Target, a cyclase from Nitrospirota (possibly one domain of it): MDMPTYMLMRLKVRDFFTWKKIYDTQLMKRIEVGLIEKYLFQGTDDTTEVTILYQAKDLARARAFSASPELRERMEKAGVVKGPEIYFLNSYSEAVAMASGF

Starting design, a 79-residue minibinder: SKLEEDLRDYKTVKLQFQARKASAQQIEARLLEKRKNGKISKDEEVDLKETQEDIKEFQKNIELFEGKIKEAKAAIAAQ

Every structure and outcome here reflects a computational prediction, not a laboratory measurement.

## Round 1

Asn61→Ile changed a residue on the binder's second helix that grazed the target's Met28. Relative to the starting design, the first reference, it was predicted to bind far worse. The binder could not be placed reliably. A branched side chain may fit poorly here, though so faint a contact explains little.

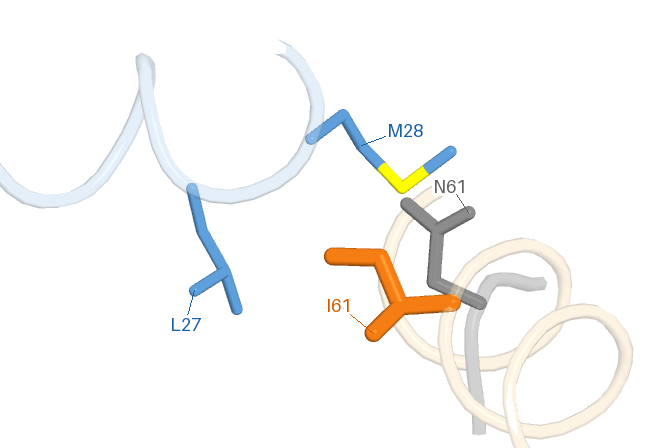
Asn61→Ile near target Leu27 and Met28, with the old side chain gray, the new one orange and target residues blue. The close-ups each come from a single predicted structure, whose polar contacts are dashed; only those that persist from model to model count as bonds in the text.

## Round 2

Lys49→Ala shortened a second-helix residue with no stable target contact. The prediction was affinity-neutral, and the edit was not kept. Ala49 also stayed clear of the target, which likely explains the tolerance, although binder Phe58 gained contact with target Thr25.

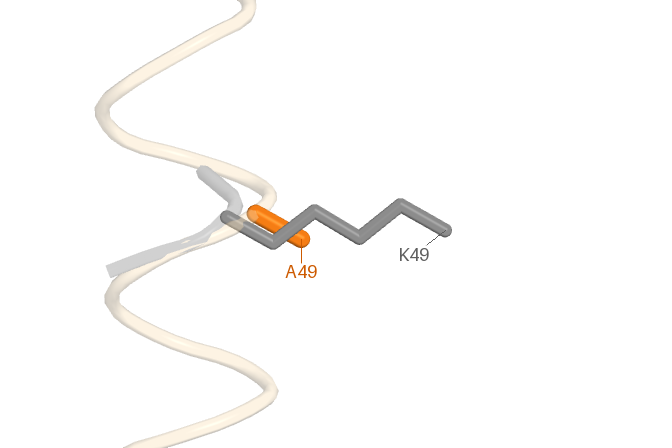
Lys49→Ala, with no target residue near enough to draw.

## Round 3

Glu5→Tyr, Val13→Trp, Asp47→Gln and Asp54→Gln came together. Glu5 and Asp47 had formed salt bridges with target Lys57 and Lys21, respectively; Val13 had rested against target Ile31, and Asp54 had brushed Lys21 and Thr25. The variant was predicted to be a much weaker binder than the reference. Trp13 still met Ile31 and Gln54 lay against Thr25, but both salt bridges vanished. Removing three acids facing lysines plausibly hurt.

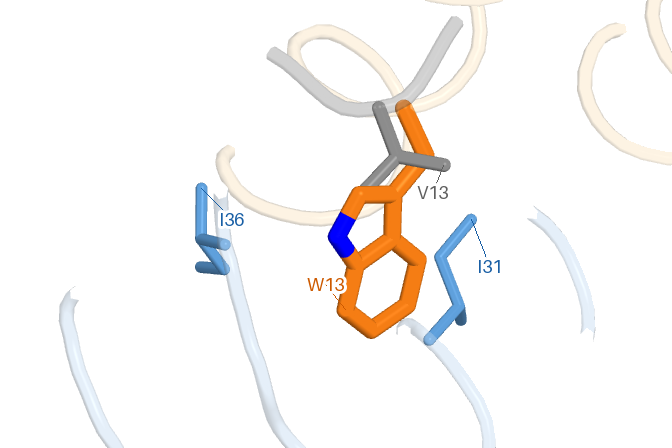
Val13→Trp beside target Ile31 and Ile36.

## Round 4

Gln16→His replaced a first-helix residue hydrogen-bonded to the backbone of target Glu37, on a strand. Relative to the reference, it was expected to bind far worse. No dependable binding mode emerged. Histidine's shorter, stiffer side chain may not reproduce that bond.

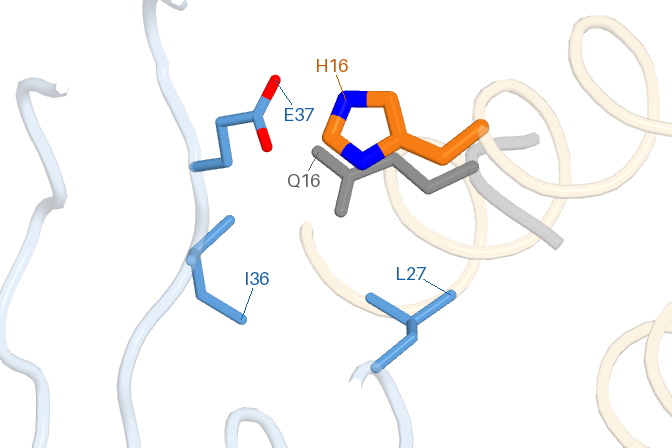
Gln16→His near target Leu27, Ile36 and Glu37.

## Round 5

Arg20→Phe altered a first-helix residue that lay against target Asp24 and Leu27 and formed salt bridges with Asp24 and Glu37, despite nearby positive charges on Lys20 and Arg30. The edit was predicted to be strongly affinity-reducing. Placement became uncertain, perhaps because phenylalanine offers this charged patch no polar partner.

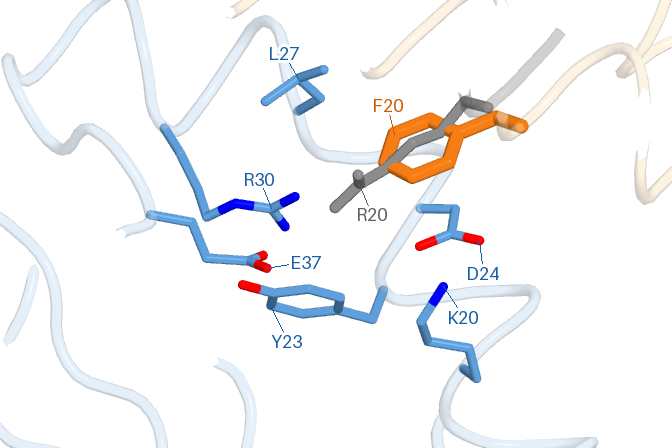
Arg20→Phe among target Lys20, Asp24, Leu27, Arg30 and Glu37.

## Round 6

Asp9→Ser, Glu50→Asp and Phe65→Met were combined. On the target, Asp9 had touched Ile36 and paired with Lys57, Glu50 had paired with Lys21, and Phe65 had covered Met28. The modelled variant was a much weaker binder than the reference. Its position was unresolved; lost charge, shorter reach or the missing ring could each have contributed.

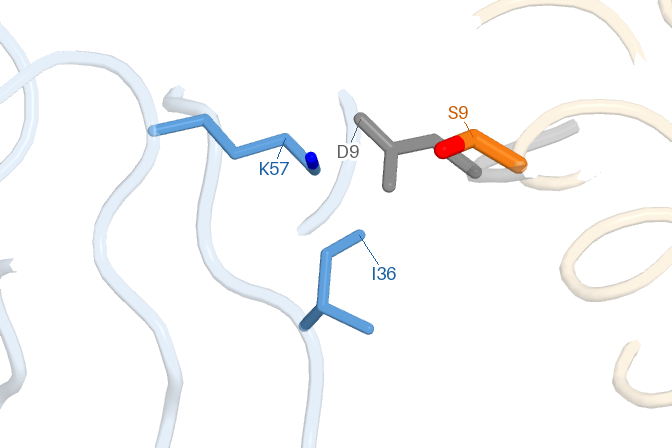
Asp9→Ser near target Ile36 and Lys57.

## Round 7

Gln16→Met again changed the residue bonded to the target's Glu37 backbone. Against the reference, it was predicted to bind far worse, and it had no trustworthy placement. Methionine roughly matches glutamine in length but lacks its amide, suggesting that the hydrogen bond mattered.

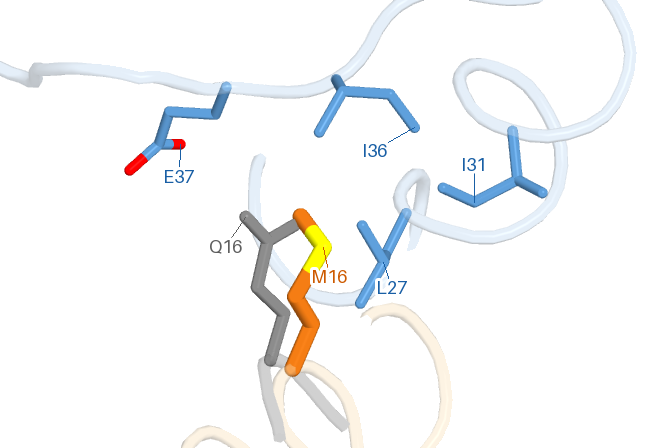
Gln16→Met near target Leu27, Ile31, Ile36 and Glu37.

## Round 8

Asp9→Pro, Glu50→Phe and Phe58→Pro replaced two acids paired with target Lys57 and Lys21, and a ring resting on target Asp24. The set was computed to be strongly affinity-reducing. No convincing complex formed. Besides the lost charges, a proline in each helix probably disrupted the backbone.

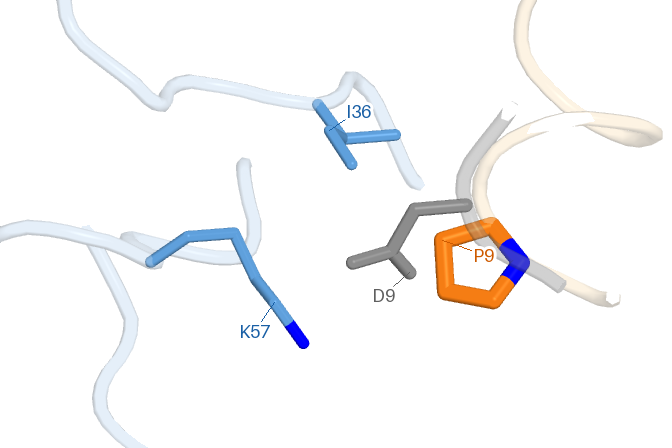
Asp9→Pro, laid onto the earlier design's pose, near target Ile36 and Lys57.

## Round 9

Val13→Ala, Phe17→Leu, Asp47→Ser and Asn61→His were applied together. Their target partners had been Ile31 for Val13, Leu27 and Met28 for Phe17, Lys21 for Asp47 and, faintly, Met28 for Asn61. This variant was expected to bind much more weakly than the reference. With its placement unclear, no edit could be singled out.

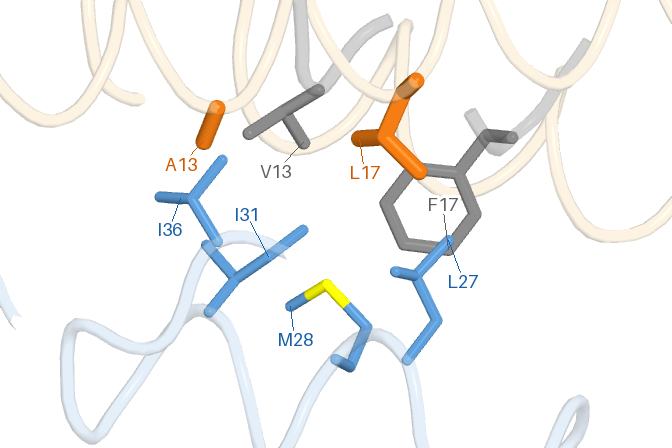
Phe17→Leu and Val13→Ala near target Leu27, Met28, Ile31 and Ile36.

## Round 10

Glu5→Gln, Thr12→Gly, Gln16→Lys and Asn61→Met changed residues that had, respectively, paired with target Lys57, skimmed Ile36, bonded to the Glu37 backbone and grazed Met28. Relative to the reference, predicted binding was far worse. The complex was poorly defined, consistent with the earlier sensitivity of binder positions 16 and 61.

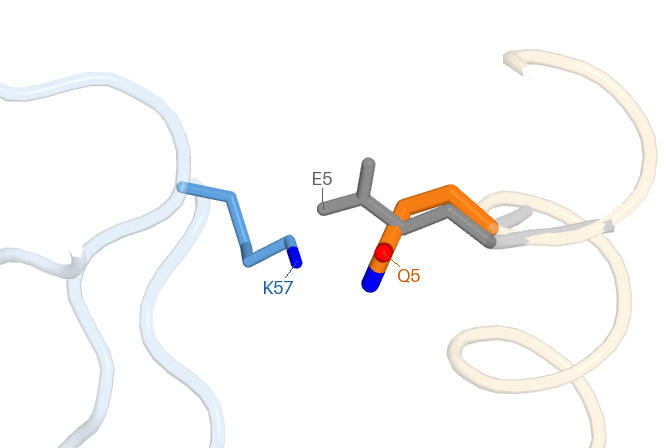
Glu5→Gln, laid onto the earlier design's pose, near target Lys57.

## Round 11

Phe17→Leu, Ile27→Tyr, Ser41→Thr (in the binder's loop) and Lys49→Ala came together. Only binder Phe17 had steadily touched the target, at Leu27 and Met28. The set was predicted to be affinity-enhancing and became the reference. Leu17 kept both contacts, and Tyr27 reached target Lys21, while Thr41 and Ala49 touched nothing consistently. Binder Asp54 gained a salt bridge with Lys21, and Phe58 met target Thr25. Tyrosine lying along the lysine's hydrocarbon stem may have helped, but it was not tested alone.

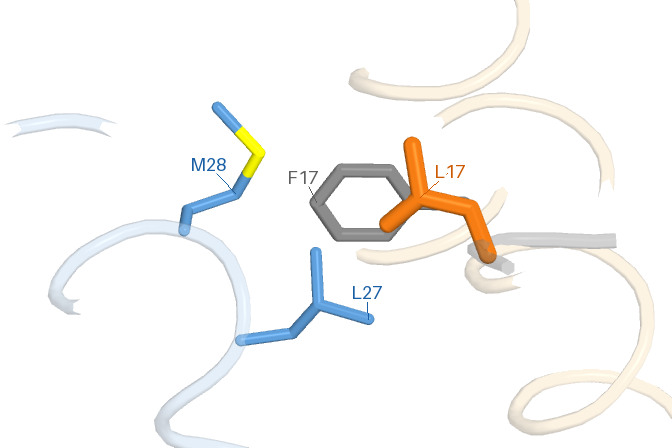
Phe17→Leu beside target Leu27 and Met28.

## Round 12

Asp9→Lys, Leu17→Gly, Arg20→Ile and Phe65→Tyr followed. On the target, Asp9 had engaged Ile36 and Lys57, Leu17 Leu27 and Met28, Arg20 Asp24, Leu27 and Glu37, and Phe65 Met28. The variant was a much weaker predicted binder than the reference. Lys9 lost contact, Gly17 only skimmed Leu27, and Ile20 kept its packing without salt bridges; Tyr65 still covered Met28. Binder Glu5 and Asp54 also lost their lysine partners. Charge pairing and hydrophobic cover probably both suffered.

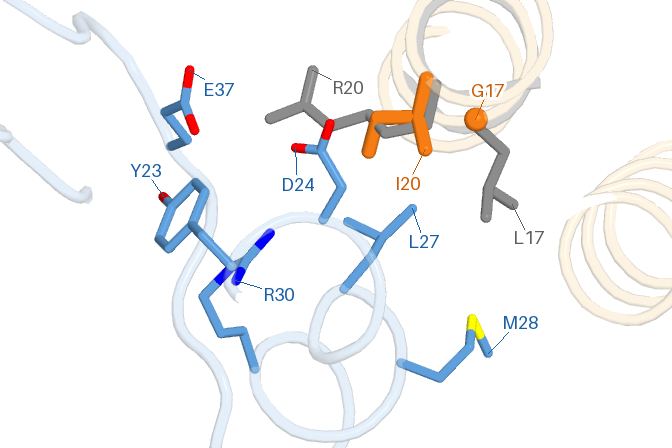
Arg20→Ile and Leu17→Gly near target Asp24, Leu27, Met28 and Glu37.

## Round 13

Phe58→Met replaced the second-helix ring lying against target Asp24 and Thr25. Compared with the reference, it was computed to bind far worse. Met58 made no lasting contact, and binder Arg20 lost both salt bridges, bonding to the Asp24 backbone instead. The rigid ring may hold the binder in register on this target helix.

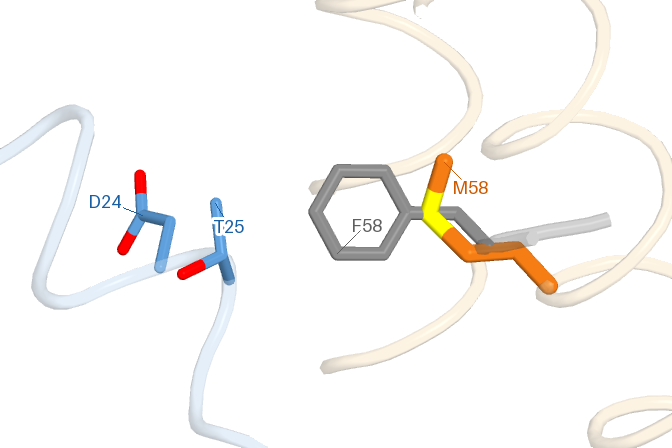
Phe58→Met near target Asp24 and Thr25.

## Round 14

Leu17→Phe restored the original residue against target Leu27 and Met28. It was computed to be affinity-neutral, so leucine stayed. The ring made the same contacts, though binder Asn61 slipped off Met28. Either hydrophobic side chain seemed adequate, so Phe17→Leu was unlikely to have driven the gain in round 11.

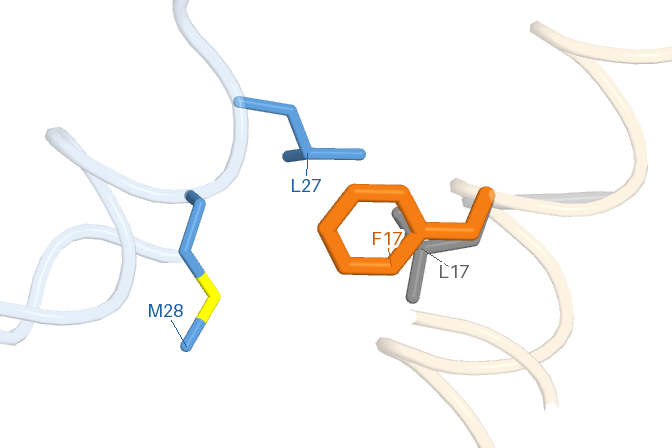
Leu17→Phe beside target Leu27 and Met28.

## Round 15

Val13→Tyr, Tyr27→Phe and Phe58→Ser changed the residues touching target Ile31, Lys21, and Asp24 with Thr25, respectively. The result was modelled as a much weaker binder than the reference. Tyr13 reached both Ile31 and Ile36, but Phe27 and Ser58 were disengaged. Binder Arg20 again lost its salt bridges, so removing the ring at 58 was a likely contributor.

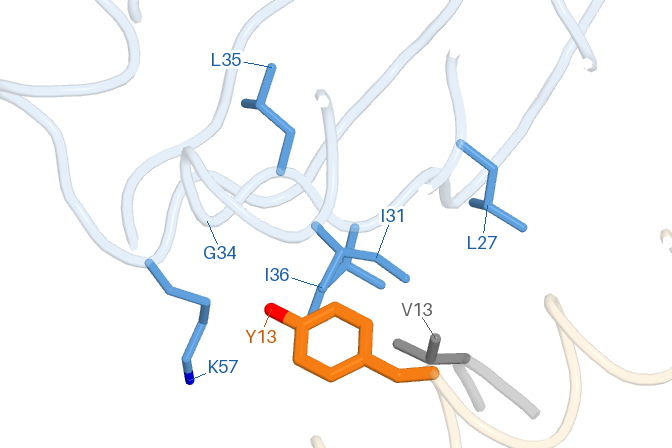
Val13→Tyr near target Leu27, Ile31, Ile36 and Lys57.

## Round 16

Val13→Phe, Leu32→Lys, Glu33→Lys and Asn61→Gly were combined. Val13 had touched target Ile31, and Asn61 now rested on Met28; the other two had no steady partner. Relative to the reference, modelled binding was far worse. Phe13 spread onto target Ile36, which binder Asp9 lost, and neither Gly61 nor the lysines held a contact. Crowding at 13 or a helix loosened by glycine could be responsible.

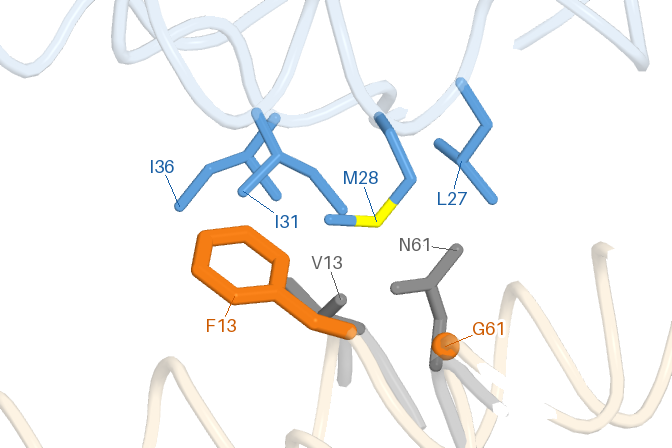
Val13→Phe and Asn61→Gly near target Leu27, Met28, Ile31 and Ile36.

## Round 17

Arg20→Tyr changed the residue that lay on target Asp24 and Leu27, paired with Asp24 and Glu37, and sat near Arg30's like charge. It was predicted to be affinity-enhancing and became the reference. Tyr20 kept the packing and hydrogen-bonded to Arg30, while binder Asp47 regained its salt bridge with target Lys21. Swapping repulsion for a hydrogen bond apparently outweighed the lost ion pairs. Phenylalanine, tried in an earlier background, lacked that hydroxyl.

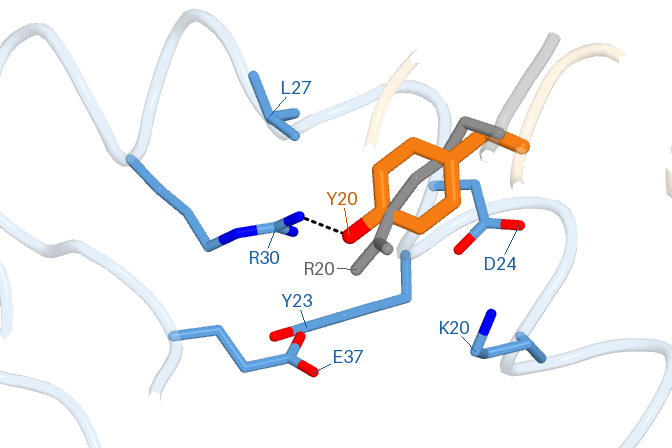
Arg20→Tyr among target Lys20, Asp24, Leu27, Arg30 and Glu37.

## Round 18

Lys11→Gln, Tyr20→Arg and Ala24→Phe all fell on the first helix. Only Tyr20 had engaged the target, at Asp24, Leu27 and Arg30. The variant was a stronger predicted binder than the reference and replaced it. Binder Phe24 lay across target Lys21, Asp24 and Thr25. Arg20 recovered both salt bridges, near target Lys20, and Gln11 stayed free. The Asp54–Lys21 and Phe58–Thr25 contacts lapsed. Since arginine had just been outdone by tyrosine, the new ring's broad contact was the likeliest source of the gain, though it was not isolated.

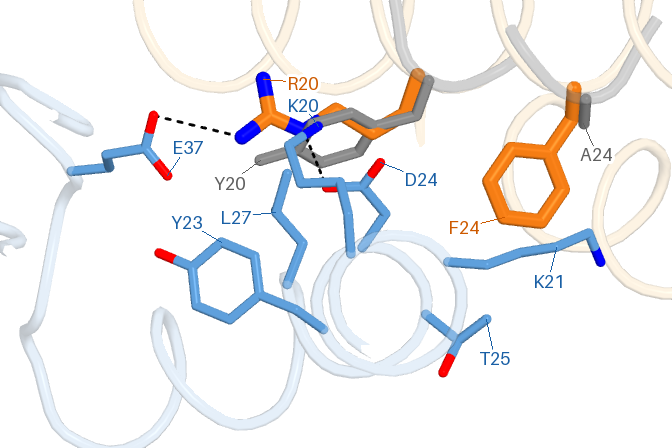
Tyr20→Arg and Ala24→Phe near target Lys20, Lys21, Asp24, Thr25 and Glu37.

## Round 19

Asp9→Val, Arg20→Val, Asp47→Asn and Asp54→Glu came together. The first three had formed salt bridges with target Lys57, Asp24 and Glu37, and Lys21, respectively; Asp54 had brushed Lys21 and Thr25. Relative to the reference, the variant was predicted to bind worse. Val9 still touched Ile36, Val20 touched Asp24 and Glu54 met Thr25, but those salt bridges disappeared, as did binder Thr51's hydrogen bond to Lys21 and Phe58's contact with Asp24. The remaining packing apparently could not compensate.

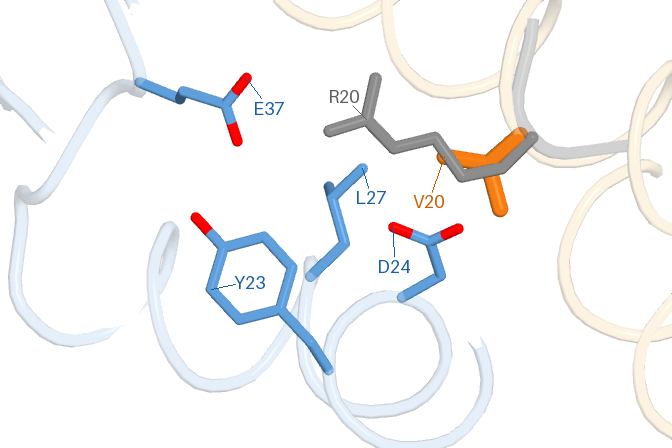
Arg20→Val near target Asp24, Leu27 and Glu37.

## Final design

The round 18 design was the best overall: SKLEEDLRDYQTVKLQLQARKASFQQYEARLLEKRKNGKITKDEEVDLAETQEDIKEFQKNIELFEGKIKEAKAAIAAQ

It carried Lys11→Gln, Phe17→Leu, Ala24→Phe, Ile27→Tyr, Ser41→Thr and Lys49→Ala, and was predicted to bind far better than the start, with a confidently modelled interface.

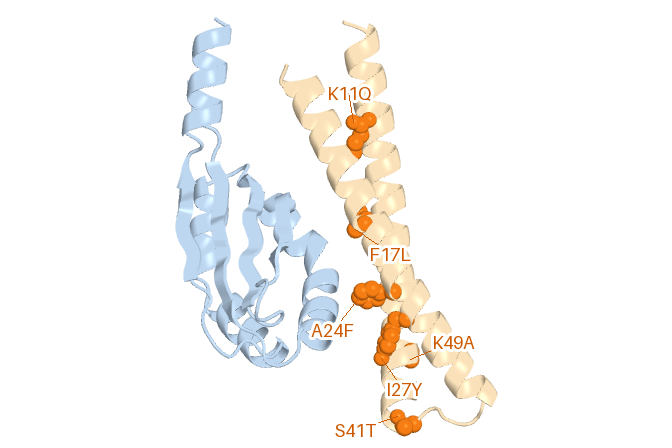
The final complex, with the target pale blue, the binder pale orange and side chains differing from the start as orange spheres.

## What the predictions favor

The predictions favored aromatic cover along the target's helical face: binder Phe24 and Phe58 around target Asp24, and binder Tyr27 against target Phe17 and Lys21. The target's hydrophobic Leu27, Met28 and Ile31 suited binder Val13, leucine or phenylalanine at 17, and Phe65, with Asn61 alongside.

Polar partners completed the interface. Binder Gln16 bonded to the target's Glu37 backbone, Glu5 and Asp9 paired with target Lys57, and Asp47 and Thr51 held target Lys21. Binder position 20 favored a long side chain with a polar tip, either arginine for target Asp24 and Glu37 or tyrosine for Arg30.

The single edits argued against replacing binder Gln16 or Phe58, isoleucine at 61, and a purely nonpolar residue at 20. Less directly, the combined edits argued against removing the lysine-facing acids, aromatic bulk at 13, and proline or glycine within the helices.